# Side-chain swaps in a nanobody against glutathione S-transferase

The target is glutathione S-transferase, from a family of enzymes that attach glutathione to reactive compounds.

Target sequence: MKLIGSAASPYVRKVRVVMAEKRLDYQFVFEDVWSDDTTISSANPLGKVPCLIMDGSEAMFDSRVIVEYLDTMSPVGKLIPQQSRERAEVKTWEALADGVMDAGVLWRLEVTWPKRGEGERSQAWVDRQRAKVLAGIAAMSKGLGDKPFCSGIHLSLSDIAVGCALGWITYRFPEIDWRAEHANLAKLYDKLMLRPSFADTQP

Starting nanobody: QWQLVESGGGLVQAGGSLRLSCTASGFGFRIRAAGWYRQTAGNEREWVAFINDAGDTEYADSVKGRFTISRDNAKNTVYLQMNSLKPEDTAVYYCAALLRGLPRLSWGQGTPVTVSS

Backbone model:
Amino acid sequence: MKLIGSAASPYVRKVRVVMAEKRLDYQFVFEDVWSDDTTISSANPLGKVPCLIMDGSEAMFDSRVIVEYLDTMSPVGKLIPQQSRERAEVKTWEALADGVMDAGVLWRLEVTWPKRGEGERSQAWVDRQRAKVLAGIAAMSKGLGDKPFCSGIHLSLSDIAVGCALGWITYRFPEIDWRAEHANLAKLYDKLMLRPSFADTQP
Amino acid sequence: QWQLVESGGGLVQAGGSLRLSCTASGFGFRIRAAGWYRQTAGNEREWVAFINDAGDTEYADSVKGRFTISRDNAKNTVYLQMNSLKPEDTAVYYCAALLRGLPRLSWGQGTPVTVSS
């Protein structure tokens, strides 16, 4: 299997962490989707990473579909429960974490995209995305509470998604001091970072 | 490149105690979070204990109540106090740490612990 991605993408990191936790072998293939020379559209018509190329040359995307597939490939370290209510809870945690990352991406692109000229950037849009990031992190903290992991006593995809979101916000928005405000998330994040899967995939 | 230096391993009778130490050698890098792991022959490394820079701790169920992780920030050192040792605690013990300013988890070389019955 080949994983097409970038080191800075939190969505790519989520796939790489799942691969490592499941002990799955893959080739990492770097792609800069912002380059004029990118070939990503031949694998994903939406021009996005991550994209998984399976041994039959079949392409799979996005990160949510990929991690669900990868969890079925090994019974060891199940990350997504099979029971419908528990599965929906874990997938809702993933949606919350991905939503924080999505808002952060929209925020970052509004500020940094070189094809936005002066006067074409909306502070109101930036403020809206910033508010989503902060509210999402607060919701992660509230949902975690005093539990050792997001969905209970064991590591799941919920924690992997939350860890990727928090790591990426730290990387791109260091002015957001979520660790000081949410001590329980800081404890969770540091625990996750001591796993090789997280430590070896930092942006 | 910085190194984690473990010490304090050895041979001990069942019911005895050992104190493992893990010091981050090198200038300027403070331990943000650290953990202890152990490995028996032919098995994967097993997580044992965790501590962060706020002093929060967690333990594997197999060692709760017997092991205590602590830190001395002035010495840039993390300790594992192992009490009421059992033969099943026999392993090579590894320190792992996240250092402020470094992007990757750092591992020690390991210190062997043997608990005789």
């Amino acid at each position: 299997m080949k994983l097409i991605g970038s080191a800075a993408s939190p969505y790519v990191r989520k796939v790489r962490v799942v691969m490592a936790e499941k002990r799955l072998d893959y080739q990492f293939v770097f792609e800069d989707v912002w380059s004029d020379d990118t070939t990503i559209s031949s694998a994903n018509p939406l021009g996005k990473v991550p994209c998984l190329i399976m041994d039959g040359s079949e392409a799979m995307f996005d990160s949510r579909v990929i991690v669900e597939y990868l969890d079925t490939m090994s019974p060891v370290g199940k990350l997504i429960p099979q029971q419908s209510r528990e599965r929906a809870e874990v997938k809702t945690w993933e949606a919350l974490a991905d939503g924080v990352m999505d808002a952060g991406v929209l925020w970052r692109l509004e500020v940094t995209w070189p094809k936005r000229g002066e006067g074409e950037r909306s502070q109101a849009w930036v403020d809206r995305q910033r508010a989503k990031v902060l509210a999402g992190i607060a919701a992660m903290s509230k949902g975690l509470g005093d539990k050792p992991f997001c969905s209970g006593i064991h590591l799941s995809l919920s924690d992997i998604a939350v860890g990727c979101a928090l790591g990426w916000i730290t990387y791109r928005f260091p002015e957001i001091d979520w660790r000081a405000e949410h001590a329980n998330l800081a404890k969770l994040y540091d625990k996750l970072m001591l796993r090789p899967s997280f430590a070896d995939t930092q942006p | 490149q910085w190194q984690l230096v473990e010490s304090g391993g050895g041979l001990v009778q069942a019911g005895g105690s050992l104190r493992l130490s893990c010091t981050a050698s090198g200038f300027g890098f403070r331990i943000r979070a650290a953990g202890w792991y152990r490995q028996t022959a032919g098995n994967e490394r097993e997580w044992v204990a965790f501590i962060n820079d706020a002093g929060d701790t967690e333990y594997a169920d197999s060692v709760k109540g017997r092991f205590t992780i602590s830190r001395d920030n002035a010495k840039n050192t993390v300790y594992l106090q192992m009490n009421s040792l059992k033969p099943e605690d026999t392993a090579v013990y590894y320190c792992a740490a996240l250092l402020r300013g470094l992007p990757r988890l750092s591992w020690g070389q390991g210190t062997p612990v043997t608990v005789s019955s």

The site is a helix and adjoining loop near the target's C-terminus, where charged Arg179, Lys187, Asp190 and Lys191 lie beside nonpolar Met193, Leu194, Pro196 and Ala199. Numbering is sequential along each chain and follows no antibody scheme.

All structures and binding outcomes here are computed predictions, not measurements. Each variant is built on and compared with the current lead, the best design so far.

## 1. R30K

Binder Arg30, in CDR1, has no lasting contact with the target. Predicted binding is about unchanged relative to the starting design, which remains the current lead. Lysine finds no partner either, so this swap probably leaves the interface alone.

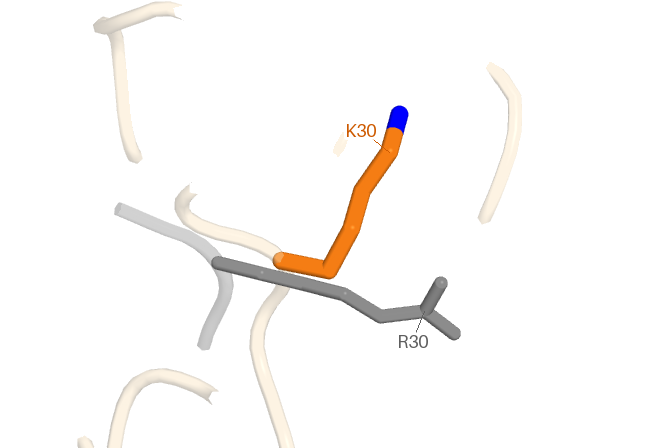
R30K has no target residue near enough to draw; close-ups show old side chains in gray, new ones in orange and target residues in blue. In every panel, a dashed line is a polar contact in that particular model; only those that persist from model to model count as bonds in the text.

## 2. L102T

Binder Leu102, in CDR3, also lacks a steady partner. The variant is predicted to outperform the current lead, and L102T is carried forward. Threonine makes no stable contact, and binder Arg104 loses its salt bridge to target Asp200, so the contacts do not explain the gain.

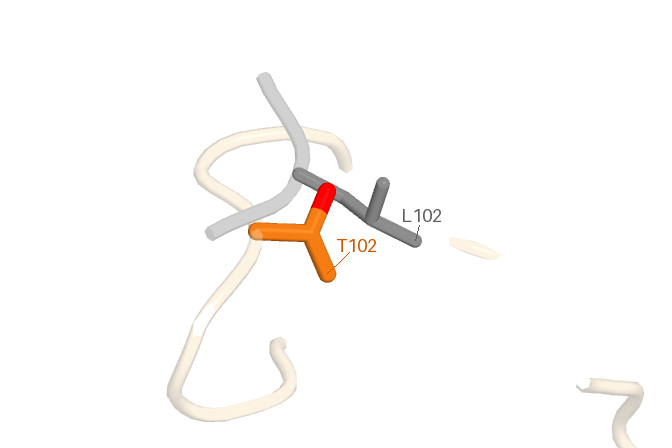
L102T, with no target residue near enough to draw.

## 3. R32L

In the current lead, CDR1 Arg32 sits near another positive charge, target Arg179. With leucine, predicted binding deteriorates, and the swap is dropped. The complex cannot be modelled reliably, but arginine apparently offers something that outweighs the repulsion.

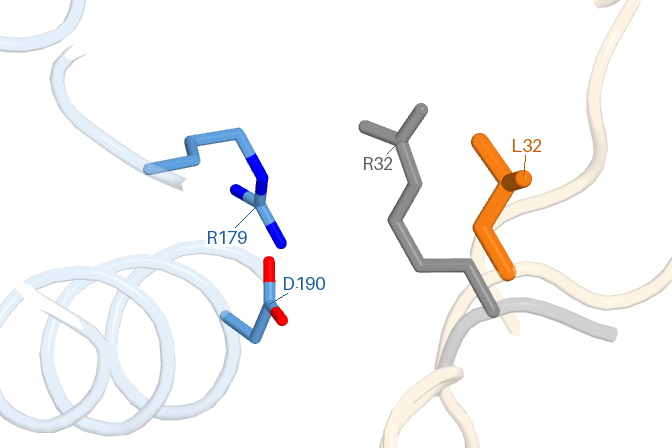
R32L with target Arg179 and Asp190.

## 4. A34E + R104H

Binder Ala34, in CDR1, grazes target Leu194, while CDR3 Arg104 grazes target Gln202. The pair is predicted to reduce affinity greatly and is discarded. No dependable binding geometry emerges. A charge beside leucine could be costly, although neither swap is tested alone.

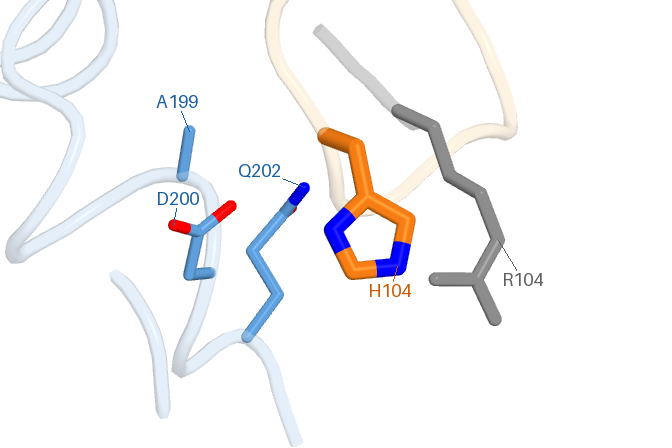
R104H with target Ala199, Asp200 and Gln202.

## 5. G35M + F50Y

Binder Gly35, in CDR1, just reaches target Leu194, and CDR2 Phe50 rests against target Asp190, Lys191 and Leu194. The computed effect is strongly unfavorable, so neither swap stays. The binder's placement becomes uncertain. Both swaps add bulk, and either might crowd this patch.

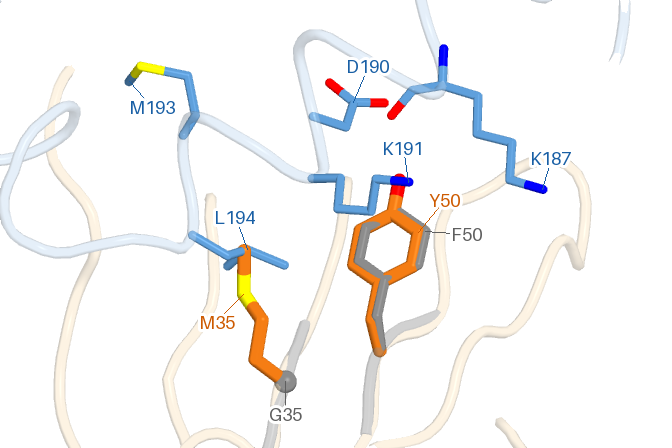
G35M + F50Y laid onto the earlier design's pose, with target Lys187, Asp190, Lys191, Met193 and Leu194.

## 6. D56Y

Binder Asp56, in CDR2, lies against target Lys187. In the model, tyrosine appears to impair binding severely, and the current lead stands. Its contacts cannot be assigned, but the ring may be too large for this spot.

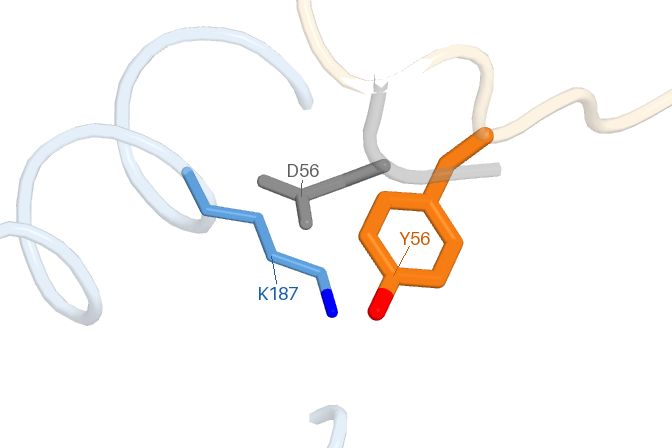
D56Y with target Lys187.

## 7. N52R

Binder Asn52, in CDR2, lightly brushes target Lys187 and Asp190. Predicted binding is greatly weakened, so asparagine stays. No trustworthy arrangement is found. Arginine may be too long here, and target Lys187 could repel it.

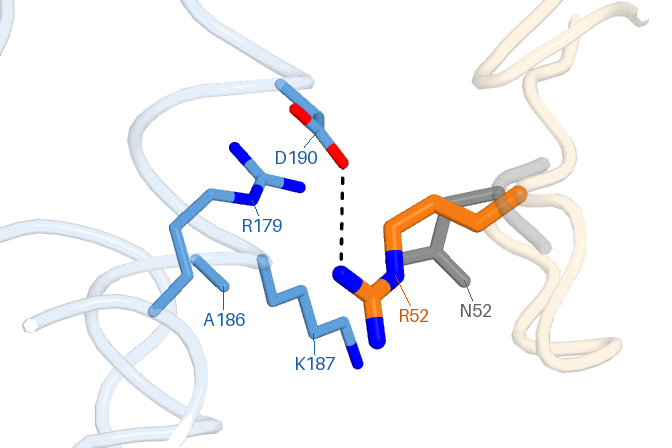
N52R with target Arg179, Ala186, Lys187 and Asp190.

## 8. A34Y

The methyl group of binder Ala34 sits at the edge of contact with target Leu194. The variant is predicted to underperform the current lead by a wide margin and is set aside. It has no well-defined docking, perhaps because tyrosine needs more room than is available.

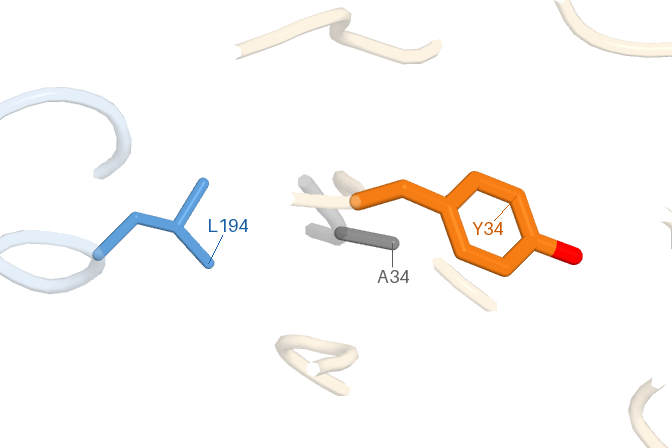
A34Y with target Leu194.

## 9. R32D

This swap reverses the charge of binder Arg32, near target Arg179. Modelled binding deteriorates sharply, and arginine is retained. The new contacts are uncertain. Aspartate could attract target Arg179, but repulsion from target Asp190 may matter more.

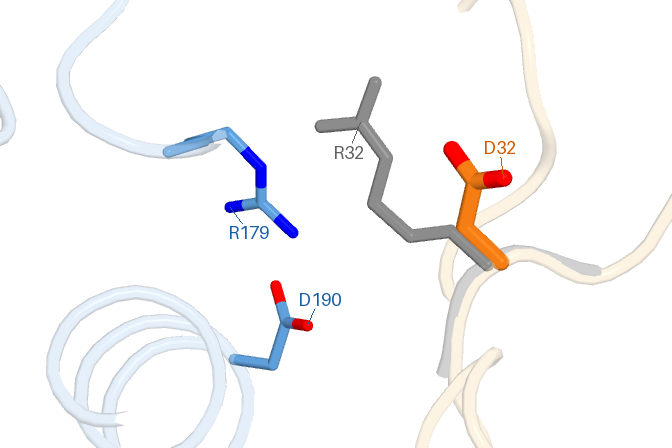
R32D laid onto the earlier design's pose, with target Arg179 and Asp190.

## 10. F29Y + R32L

Binder Phe29, in CDR1, has no regular target partner, while binder Arg32 neighbors target Arg179. The pair is predicted to be strongly affinity-reducing and is rejected. No reliable complex results. The loss exceeds that of R32L alone, suggesting an added cost from F29Y that the contacts do not explain.

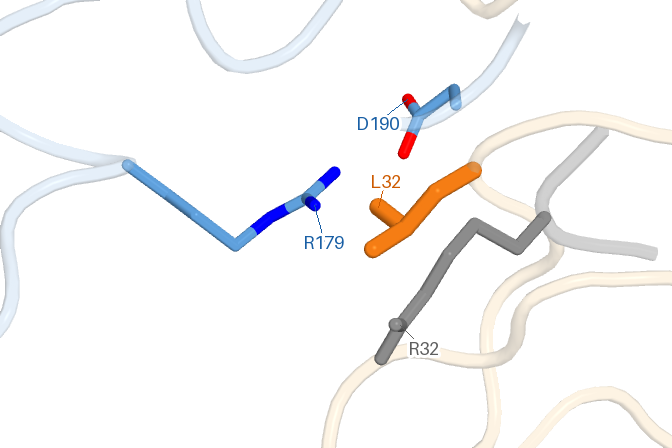
R32L with target Arg179 and Asp190.

## 11. E58D

Binder Glu58, in CDR2, leans on target Lys191 and forms a salt bridge with it. The predicted effect is strongly favorable, and E58D joins the current lead.

Asp58 keeps the salt bridge with a side chain one methylene shorter. Target Asp190 also gains a salt bridge from binder Arg32, plus a hydrogen bond and packing from binder Asn52. The shorter acid plausibly lets CDR1 and CDR2 settle closer to the helix.

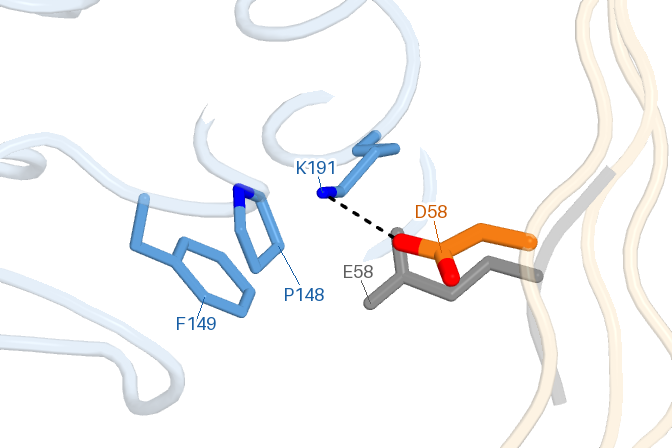
E58D with target Pro148, Phe149 and Lys191.

## 12. N52E

Binder Asn52 now sits against target Asp190 and hydrogen-bonds to it. Glutamate appears to impair predicted binding severely and is not kept. The geometry is unresolved, but replacing a neutral hydrogen-bond donor with a longer acid probably sets negative charges against each other.

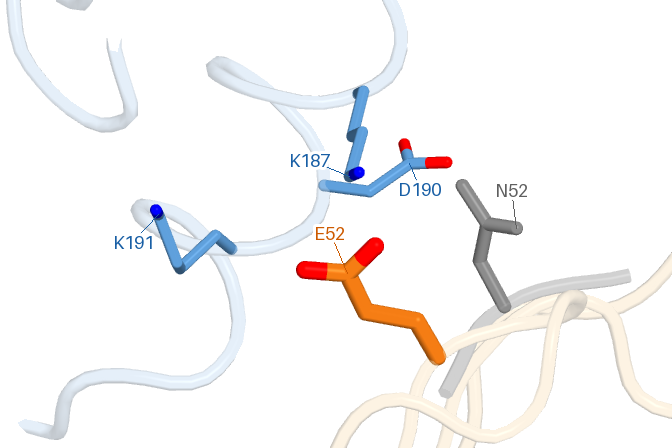
N52E with target Lys187, Asp190 and Lys191.

## 13. R32S

Binder Arg32, still near target Arg179, now forms a salt bridge with target Asp190. Computed binding is weakened relative to the current lead, which stands. Serine makes no persistent contact, presumably being too short. Framework Trp107 gains packing against target Pro196, evidently without making up the loss.

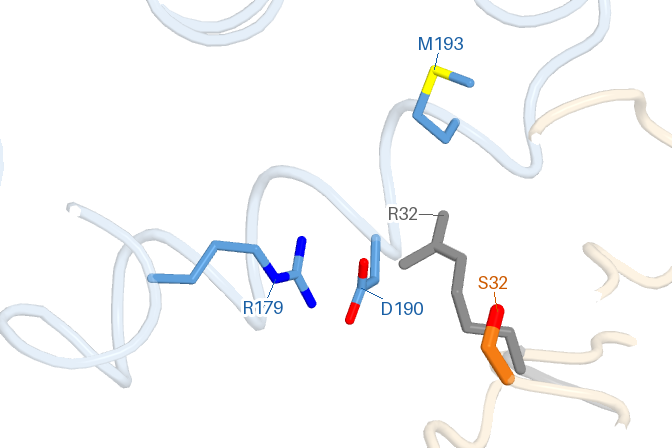
R32S with target Arg179, Asp190 and Met193.

## 14. A34Y

With E58D in place, binder Ala34 still only skims target Leu194. The variant is predicted to fall far short of the current lead, so alanine stays. Docking is again uncertain, and the repeated result supports a lack of space here.

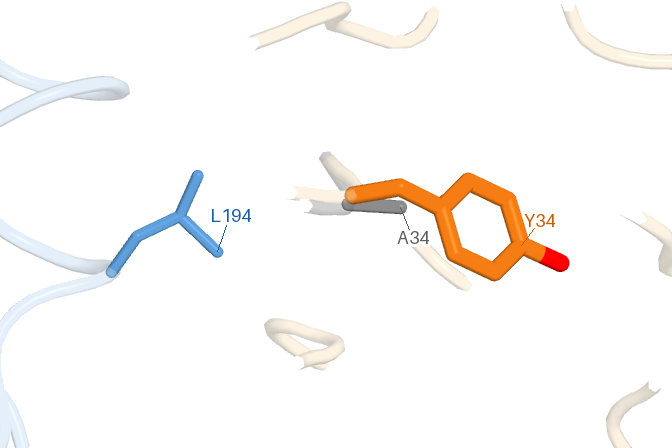
A34Y with target Leu194.

## 15. R32K + L105M

Binder Arg32 pairs with target Asp190 near target Arg179, and CDR3 Leu105 nestles against target Leu194, Pro196 and Ala199. Predicted binding deteriorates greatly, and both swaps are dropped. No credible placement emerges. Charge and nonpolar character are preserved, so shape probably matters at one or both positions.

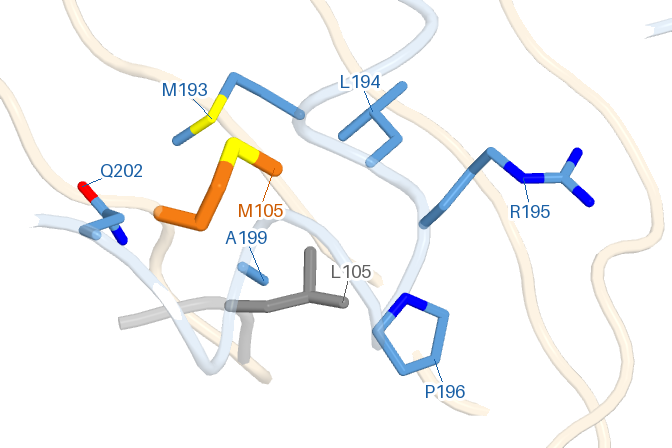
L105M with target Met193, Leu194, Arg195, Pro196, Ala199 and Gln202.

## 16. F29Y + R32F

Binder Phe29 has no steady contact, whereas binder Arg32 bridges to target Asp190 beside target Arg179. The prediction classes the pair as affinity-reducing, and the current lead is kept. Tyr29 finds no partner, while Phe32 lies against target Asp190. The lost charge pairing may be responsible, though the swaps are not separated.

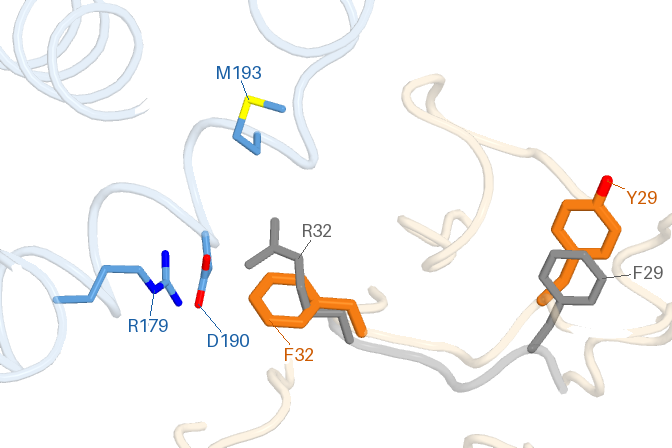
F29Y + R32F with target Arg179, Asp190 and Met193.

## 17. D56S + L99F

Binder Asp56 rests on target Lys187, and CDR3 Leu99 has no lasting target contact. The computed effect is favorable, and both swaps are carried forward.

Ser56 still touches target Lys187, and Phe99 gains no partner. Binder Asp58 now also lies against that lysine. Binder Arg32 trades its salt bridge for packing against target Arg179 and Asp190, and framework Tyr37 loses its hydrogen bond to the backbone of target Leu194. Closer packing may outweigh these losses, but neither swap can be credited alone.

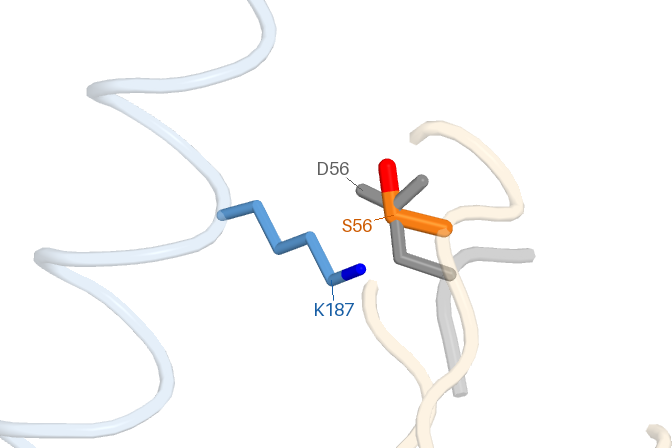
D56S with target Lys187.

## 18. P103G

Binder Pro103, in CDR3, meets target Gln202 through packing and a backbone hydrogen bond. Glycine appears to improve modelled binding and is kept. The hydrogen bond survives without the packing, so a more flexible backbone may help the loop fit.

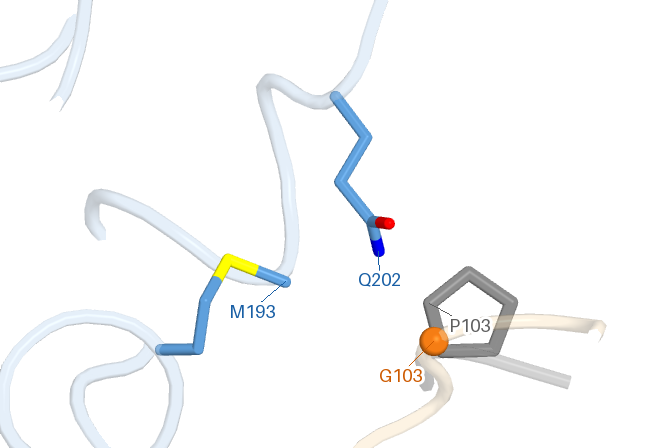
P103G with target Met193 and Gln202.

## The resulting design and its lessons

The best design carries D56S + E58D + L99F + L102T + P103G. It is predicted to bind far better than the start, with a confidently modelled interface.

Final sequence: QWQLVESGGGLVQAGGSLRLSCTASGFGFRIRAAGWYRQTAGNEREWVAFINDAGSTDYADSVKGRFTISRDNAKNTVYLQMNSLKPEDTAVYYCAALFRGTGRLSWGQGTPVTVSS

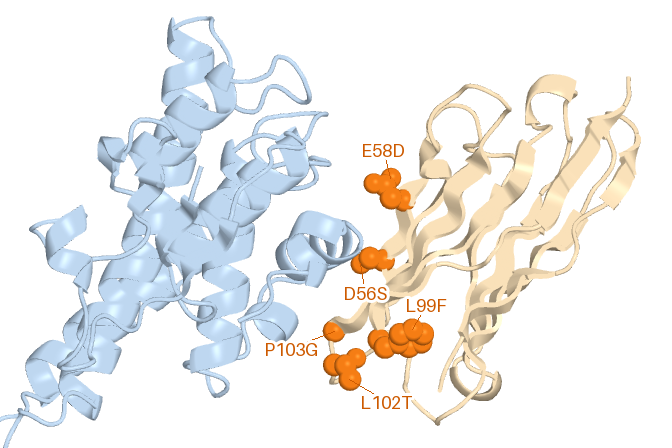
The final complex, with the target in pale blue, the binder in pale orange and side chains that differ from the start as orange spheres.

Along the target's charged helix, the predictions favor compact polar side chains in CDR2. Binder Asp58, from the largest predicted gain, forms salt bridges with target Lys187 and Lys191. Binder Asn52 hydrogen-bonds to target Asp190, binder Asp53 pairs with target Arg179, and binder Ser56 fits against target Lys187. At binder position 32, every variant lacking arginine fares worse, despite the like charge nearby.

Around target Leu194, the predictions favor keeping the nonpolar contacts. Binder Ala33 and Phe50 cover that leucine, binder Leu105 extends the cover to target Pro196 and Ala199, and binder Leu98 meets target Met193. None of these is swapped alone, so their roles rest mainly on the modelled structure. At binder position 103, glycine suffices for the backbone hydrogen bond to target Gln202.

The predictions argue against bulky rings at binder positions 34 and 56, long charged side chains at 52, an acid at 32, and enlarging 35 and 50 together.